Interviewer: A proline in a helical stretch, with a leucine beside it, marks this site. What protein are we looking at?

Designer: The target sequence comes from Arabidopsis thaliana At5g54830, a cytochrome b561, DM13 and DOMON domain-containing protein. Every structure and effect we discuss is a model's prediction, untested by experiment.

Interviewer: Here is the target: SSLIGHESEFKMLQHQLRGVFTVVDDCSFRVSRFDMLSGSEVHWWGAMSSDFDNMTNDGFVISDQKLNQTFKNSSFIVRLLGNVTWDKLGVVSVWDLPTASDFGHVLLS

And the starting antibody Fv: VH: QVQLQQSGPRLVRPSQTLSLTCAISGDSVSSNSAAWSWIRQSPSRGLEWLGRTYYRSKWYNDYAVSVKSRITVNPDTSRNQFTLQLNSVTPEDTALYYCARGRYYWGMDVWGQGTLVTVSS VL: QSALTQPASVSGSPGQSITISCTGTSSDVGGYNYVSWYQQHPDKAPKVLLYYVSNRPSGVSSRFSGSKSGNTASLTISGLQAEDQADYHCSSYTSSSTLVFGGGTKLTVL

Folding the sequences together gives this model.
């Protein structure tokens, strides 16, 4: 994908979310210096745009890696689910599903 | 409307496994907007949340620290139900057990009728 | 030894307002808005009154209201009625991805 090597910082919105997002290959990204206070049911979330209705109604889980703990200055690789590809994503969010809340996101275009 | 119907034995002997079932009507155990919890109530400890199971692309569990080593909560999609298994019970596990649906925000908006379980020899 | 502290009992007269407190820590009530309140009459399952601190489900009277400040959440019942005599429980999400309850408060309507 042409997105490989893309790097940006998460836009911080809630729960002290901070970090650097890097596309590593066709099926994974890295997060670095990742901070987050835990939420209720938090997922790696994808959508075509950061518009709230799009994220809420047409967004989807992009990785099965759990985000139900507090993170401080953490670095790790996140693997995309097998049916998820970079061309389906305009945004990657750390999303709390029960409250429809965007803790923070990166734009991929 | 959503209803939760509990079943299971009322008497369990110490060291055995407590097993309860919660049948769901009006919703799906695999709903991506719900989580399915077990909660118990006793005079000495009040309400205690024990654990939950829920589906978001795959199945997840969360368990209370106090019972984490002994508890399993499992979904059964074919029967549209979920179960509680609590191993190695003692009289301290005697309580009124409820199943409940959690919607968004960890609020338990639908509760089963309750099952009083006595752990005694 | 509940994780959240509630008064054991409160009382009020019909028509008055009463407030029940629920105190936790920065790791639960203070850190998140996932606070709920439940009413429980004798021999009945709990019934949710409020979630997300202050939201009322459909069918719950506007006499029930909620708020939070710091580590303490509050349930206020206005226009107290005899039917409000019950046990009241608070709950909160925790940073360990668990739920904890308060010890419960018995409300007596005099």
């Amino acid at each position: 994908s042409s997105l490989i090597g893309h790097e940006s910082e998460f836009k911080m919105l809630q729960h002290q979310l901070r970090g650097v997002f890097t596309v590593v290959d066709d099926c994974s990204f890295r997060v670095s210096r990742f901070d987050m206070l835990s939420g209720s049911e938090v997922h790696w979330w994808g959508a075509m745009s950061s518009d709230f209705d799009n994220m809420t109604n047409d967004g989807f889980v992009i990785s099965d890696q759990k985000l139900n703990q507090t993170f401080k200055n953490s670095s790790f690789i996140v693997r995309l689910l097998g049916n998820v590809t970079w061309d389906k994503l305009g945004v990657v969010s750390v999303w709390d599903l029960p409250t429809a809340s965007d803790f923070g996101h990166v734009l991929l275009s | 409307q959503v209803q939760l119907q509990q079943s299971g034995p009322r008497l369990v002997r110490p060291s055995q496994t407590l097993s309860l079932t919660c049948a769901i009507s009006g919703d799906s155990v695999s709903s991506n907007s719900a989580a399915w919890s077990w909660i118990r109530q006793s005079p000495s400890r009040g309400l205690e949340w024990l654990g939950r199971t829920y589906y978001r692309s795959k199945w997840y569990n969360d368990y209370a620290v106090s019972v984490k080593s002994r508890i399993t909560v499992n979904p059964d999609t074919s029967r549209n139900q979920f179960t509680l298994q609590l191993n190695s019970v003692t009289p301290e596990d005697t309580a009124l057990y409820y199943c409940a649906r959690g919607r968004y925000y960890w609020g338990m908006d639908v509760w089963g009728q309750g099952t009083l379980v006595t752990v005694s020899s | 030894q509940s994780a959240l502290t509630q008064p054991a009992s409160v009382s009020g007269s019909p028509g008055q307002s009463i407030t029940i407190s629920c105190t936790g820590t920065s790791s639960d009530v203070g850190g998140y808005n996932y606070v709920s309140w439940y009413q429980q009459h004798p021999d009945k399952a709990p019934k949710v009154l409020l979630y997300y601190v202050s939201n009322r489900p459909s069918g719950v009277s506007s006499r029930f209201s909620g708020s939070k400040s710091g580590n303490t959440a509050s349930l206020t019942i206005s226009g107290l009625q005899a039917e409000d005599q019950a046990d009241y429980h608070c709950s909160s999400y925790t940073s360990s991805s668990t739920l904890v309850f308060g010890g419960g408060t018995k409300l007596t309507v005099l």

Designer: H: and L: mark the binder's heavy and light chains, and target residues have no prefix. Numbering runs sequentially along each chain.

Interviewer: What's your verdict on H:M108F, H:V110Y and L:Y52F together: a help, a hindrance, or neither for predicted binding?

Designer: Neither, really. These put aromatic rings into CDR-H3 and remove a hydroxyl from CDR-L2, but neither the variant nor the start has a reliable placement on the target. The start remains our reference, the design to beat.

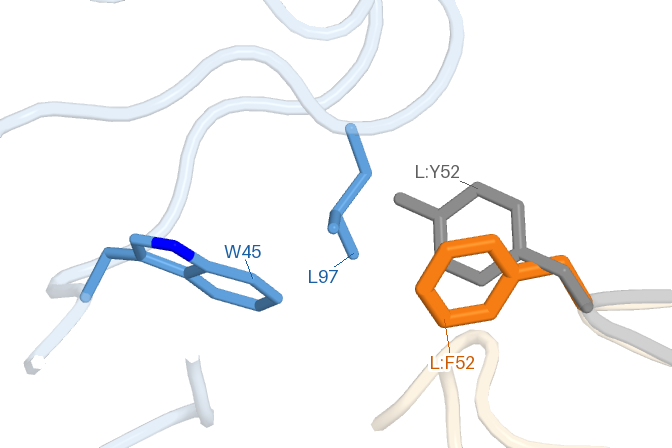
L:Y52F after superposition, with the old side chain gray, the new one orange, and target W45 and L97 blue. The close-ups each come from a single predicted structure, whose polar contacts are dashed; the text follows the consensus of the predictions, so the two can differ.

Interviewer: True or false: the variant with H:Y104F, H:M108F and H:V110Y is predicted to bind less tightly than the reference.

Designer: False; they fare equally poorly. With all three substitutions in CDR-H3, the binding position is still uncertain, so there are no contacts to interpret.

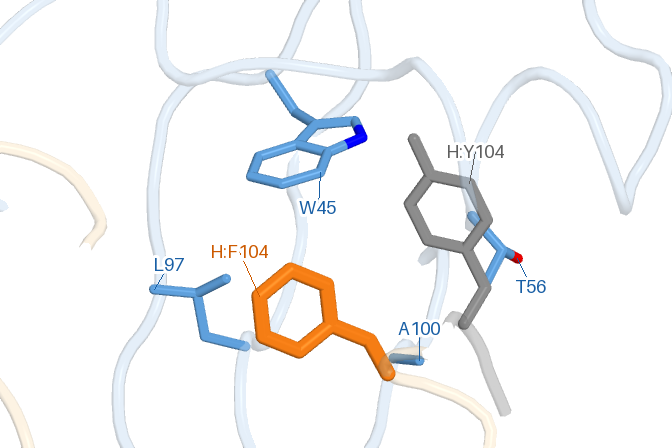
H:Y104F after superposition, with target W45, T56, L97 and A100.

Interviewer: Frankly, is H:S37N bad news for predicted binding?

Designer: No, it's neutral. Trading a small hydroxyl for an amide in CDR-H1 leaves the binder just as poorly placed.

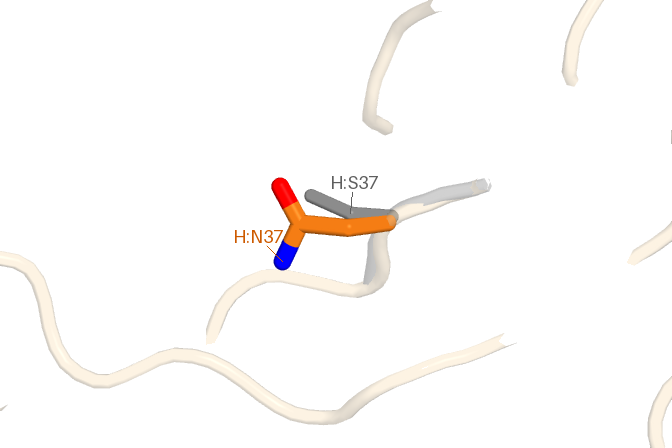
H:S37N after superposition.

Interviewer: Say we introduce H:R52Y, H:G107A and L:G31S. Gain, loss, or no real change?

Designer: A large predicted gain, making this the new reference. The binder now docks convincingly, yet H:Y52 and H:A107 make no consistent target contact, and L:S31 only grazes S38. Replacing two glycines may stiffen the loops, and replacing arginine may remove an awkward charge. Both ideas are inferences, and no single substitution can take the credit.

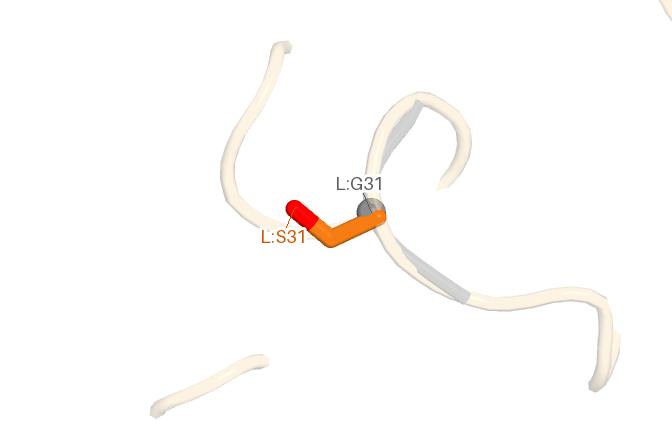
L:G31S after superposition.

Interviewer: What do H:Y54V and H:R56L do to the computed affinity?

Designer: They lower it sharply. In the reference's CDR-H2, H:Y54 rests against P98, while H:R56 lies against L97 and hydrogen-bonds to the backbone of L97 and P98. The variant has no reliable placement. Valine lacks a flat face for the proline ring, and leucine's side chain cannot donate hydrogen bonds, so either could be responsible.

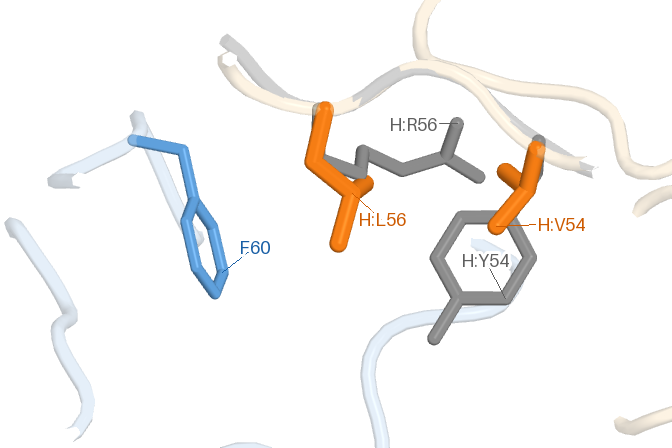
H:R56L and H:Y54V after superposition, with target F60.

Interviewer: Your verdict on L:Y32N with L:Y93N: help, hindrance, or neither?

Designer: A major hindrance to predicted binding. In the reference, L:Y32 covers S38 and G39, and L:Y93 sits against S40. With both shortened to asparagine, the docking becomes uncertain. This target loop has little side-chain bulk, so broad rings probably help to grip it.

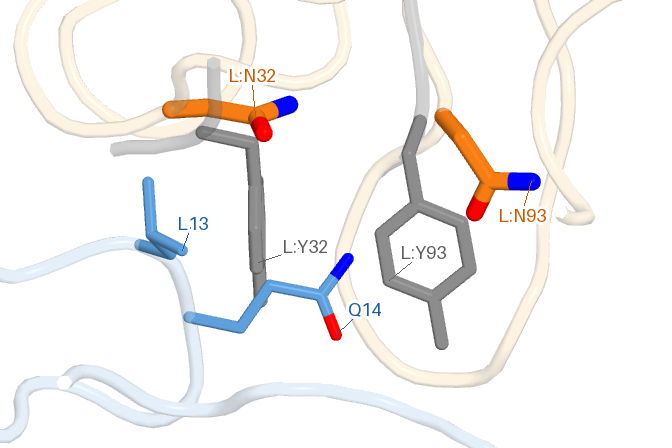
L:Y32N and L:Y93N after superposition, with target L13 and Q14.

Interviewer: True or false: adding H:M108F and H:V110Y to this reference weakens modelled binding.

Designer: False; it is predicted to bind more tightly and becomes the reference. Neither CDR-H3 position holds a target contact before or after. Elsewhere, H:Y52 now meets P98, H:Y54 meets L97 and H:Y60 meets E41, while H:Y105 loses its hydrogen bond to Q14 and H:W106 lets go of S40. That suggests indirect reshaping. The pair shows no benefit in the earlier variants, so it may need an established interface.

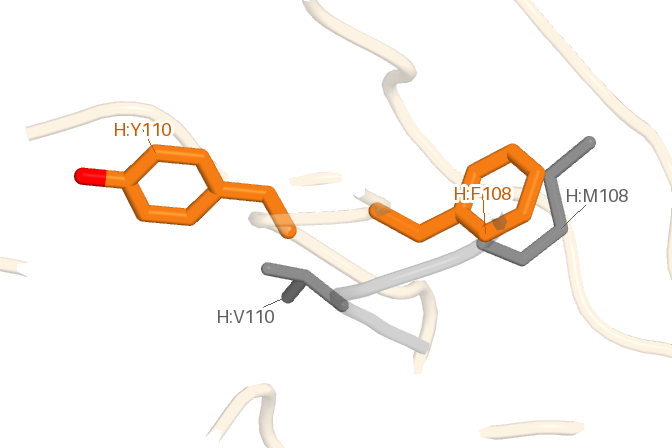
H:M108F and H:V110Y in close-up.

Interviewer: Honestly, are H:Y104R, L:R56Q and L:S97N bad news?

Designer: Yes, predicted binding suffers. H:R104 keeps the tyrosine's contact with F52, and neither L:R56 nor L:Q56 engages the target. But L:S97 hydrogen-bonds to the G39 backbone, whereas asparagine merely brushes that loop. L:Y32 also loses its hydrogen bonds to S38, although H:N32 gains contact with T56. A disturbed light-chain network is a plausible cause.

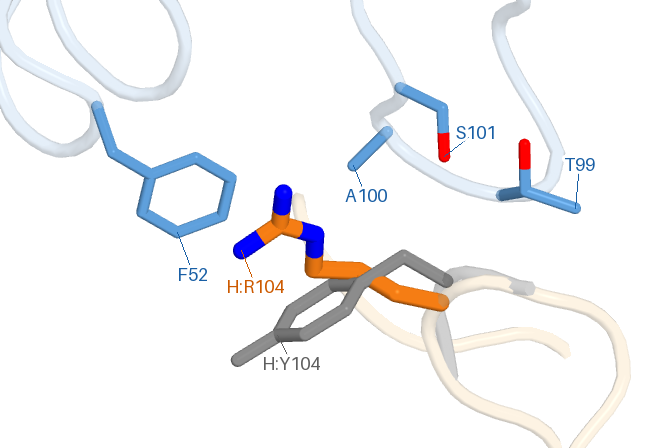
H:Y104R with target F52, T99, A100 and S101.

Interviewer: Suppose we put in L:Y32W and L:S95L. Gain, loss, or no real change?

Designer: A large predicted loss. In the reference, L:Y32 nestles against H15 and L37 and hydrogen-bonds to both the backbone and side chain of S38. L:S95 bonds to S38 through its own backbone. The variant finds no dependable position. Tryptophan lacks the hydroxyl and both replacements add bulk, so either may spoil a close fit.

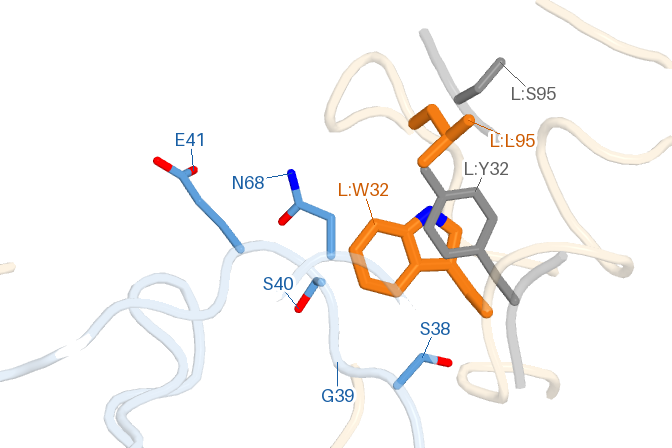
L:Y32W and L:S95L after superposition, with target S38, G39, S40 and E41.

Interviewer: What does L:S31D do to affinity?

Designer: Nothing meaningful; predicted affinity holds steady. Serine skims Q16 and L37, while aspartate sits more firmly against L37. H:N32 also picks up T56, and H:Y104 picks up A100. The added contacts bring no clear benefit, so serine stays.

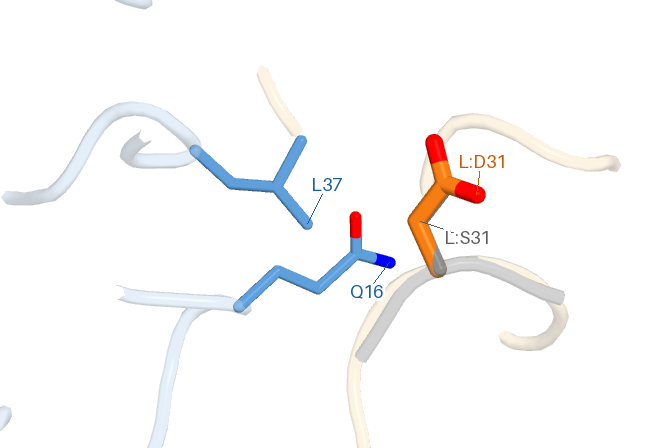
L:S31D with target Q16 and L37.

Interviewer: How do you judge H:Y104H with L:S97N: help, hindrance, or neither?

Designer: A severe hindrance in the prediction. The reference has H:Y104 against F52 and L:S97 bonded to the G39 backbone, while the variant cannot be placed with confidence. Histidine offers F52 a smaller, more polar ring, and asparagine may be too long for serine's hydrogen bond. L:S97N now appears in two weaker variants, but never alone.

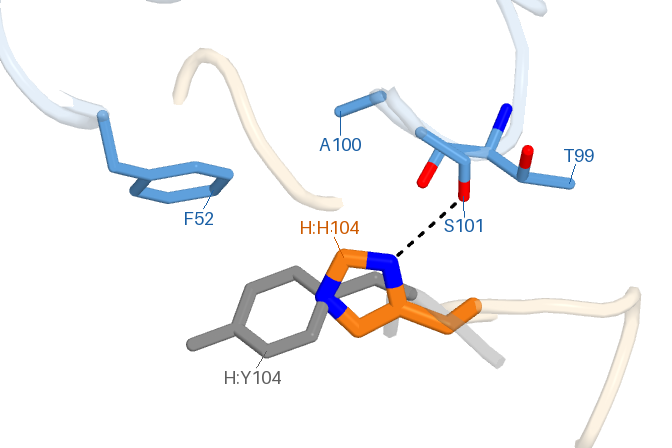
H:Y104H with target F52, T99, A100 and S101.

Interviewer: True or false: the variant with L:S31N and L:Y52H is expected to bind less tightly.

Designer: False; predicted binding is roughly equal, and the reference stands. L:N31 grazes Q16 and L37 just as serine does. L:H52 turns a glancing contact with Q14 into packing and a hydrogen bond, and L:Y93 gains H15. However, L:Y34 loses its bond to Q14 and L:Y32 loses one to S38, so the changes may cancel.

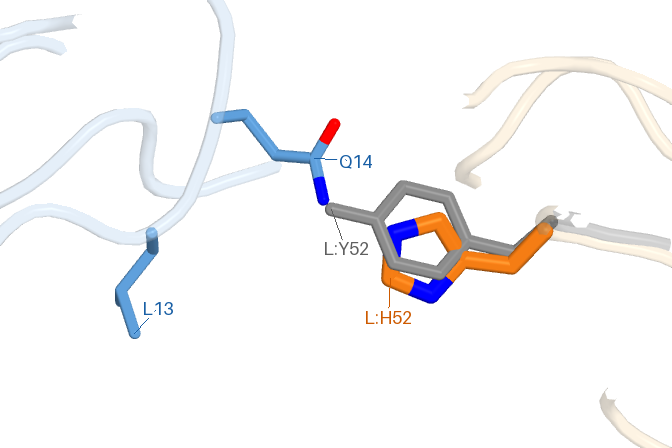
L:Y52H with target L13 and Q14.

Interviewer: Plainly put, are H:S33T, H:A35V and H:Y104R bad news?

Designer: No, good news: predicted binding rises, and this becomes the reference. In CDR-H1, H:S33 scarcely reaches A100 and H:A35 scarcely reaches P98. Their larger, branched replacements make fuller contacts, H:T33 with F52 and H:V35 with P98. H:R104 still lies against F52 and adds a hydrogen bond to the A100 backbone, while H:R56 and H:W106 gain packing against P98. Better filling around these nonpolar rings probably helps. H:Y104R also occurs in a weaker variant, so it cannot be credited alone.

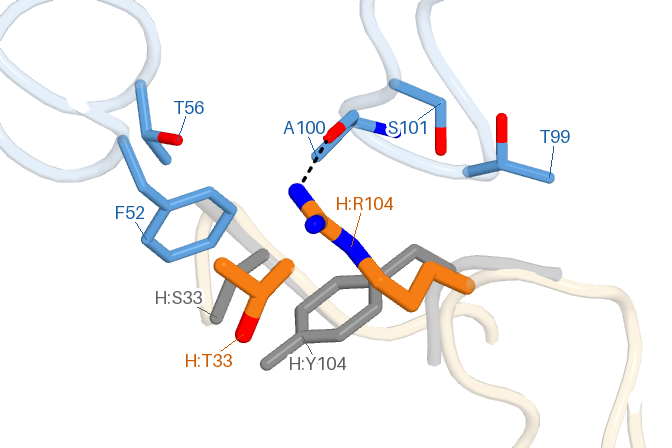
H:Y104R and H:S33T with target F52, T56, T99, A100 and S101.

Interviewer: Say we add H:S31R and L:Y52H. Gain, loss, or no real change?

Designer: A loss in modelled binding. Neither H:S31 nor H:R31 holds a target contact, and this time L:H52 only brushes Q14, as tyrosine does. Elsewhere, H:Y52 loses its contact with P98. The contacts at the substituted positions don't explain the decline.

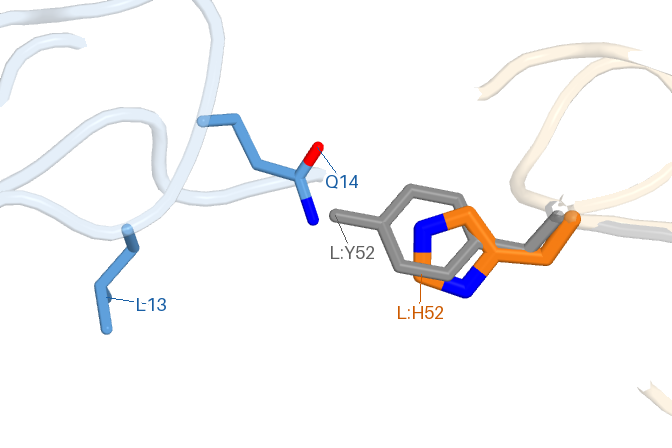
L:Y52H with target L13 and Q14.

Interviewer: What do H:R104M and L:Y93N do to predicted affinity?

Designer: They lower it greatly. Methionine loses arginine's bond to the A100 backbone and only skims F52 and T99. L:Y93 lies against G39 and hydrogen-bonds to G39 and S40, whereas asparagine keeps no lasting contact. L:S95 gains contacts with S38 and G39, but H:Y52 and H:R56 lose packing against P98, and L:Y34 loses its bond to Q14. Both chains seem to lose an anchor, so the blame cannot be divided.

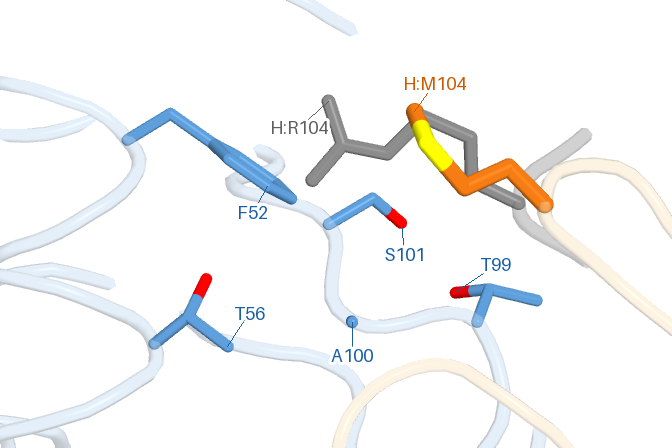
H:R104M with target F52, T56, T99, A100 and S101.

Interviewer: Which design comes out best overall?

Designer: The one carrying H:S33T, H:A35V, H:R52Y, H:Y104R, H:G107A, H:M108F, H:V110Y and L:G31S. Its predicted binding is far better than the start's, with moderate confidence in the interface.

Its sequence is: VH: QVQLQQSGPRLVRPSQTLSLTCAISGDSVSSNTAVWSWIRQSPSRGLEWLGYTYYRSKWYNDYAVSVKSRITVNPDTSRNQFTLQLNSVTPEDTALYYCARGRRYWAFDYWGQGTLVTVSS VL: QSALTQPASVSGSPGQSITISCTGTSSDVGSYNYVSWYQQHPDKAPKVLLYYVSNRPSGVSSRFSGSKSGNTASLTISGLQAEDQADYHCSSYTSSSTLVFGGGTKLTVL

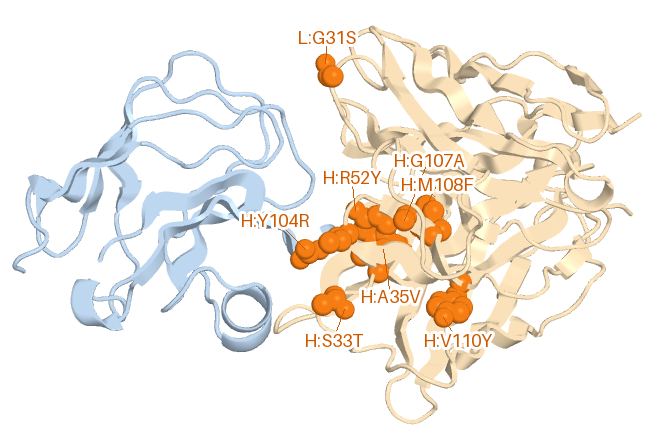
The final complex, with the target pale blue, the binder pale orange and side chains that differ from the start as orange spheres.

Interviewer: So what does this target want from a binder?

Designer: The predictions favor a grip on two patches. The heavy chain surrounds L97 and P98 with aromatic rings at H:Y52, H:Y54, H:Y60 and H:W106, plus the branched H:V35. H:T33 and H:R104 meet F52, and H:N32 bonds to N57. Long hydrogen-bond donors at H:R56 and H:R104 reach the target's backbone.

The light chain holds the loops around H15 and S38 with tyrosines at L:Y32, L:Y34 and L:Y93, which combine packing with hydrogen bonding, alongside the small L:S95 and L:S97. Away from direct contact, the aromatic pair H:F108 and H:Y110 is favored, while L:S31 tolerates other small polar residues.

The weaker variants all combine substitutions, so the cautions are provisional. The predictions favor avoiding shorter replacements for the tyrosines facing P98 and the S38 loop, extra bulk beside that loop, and nonpolar replacements for the two backbone-binding arginines.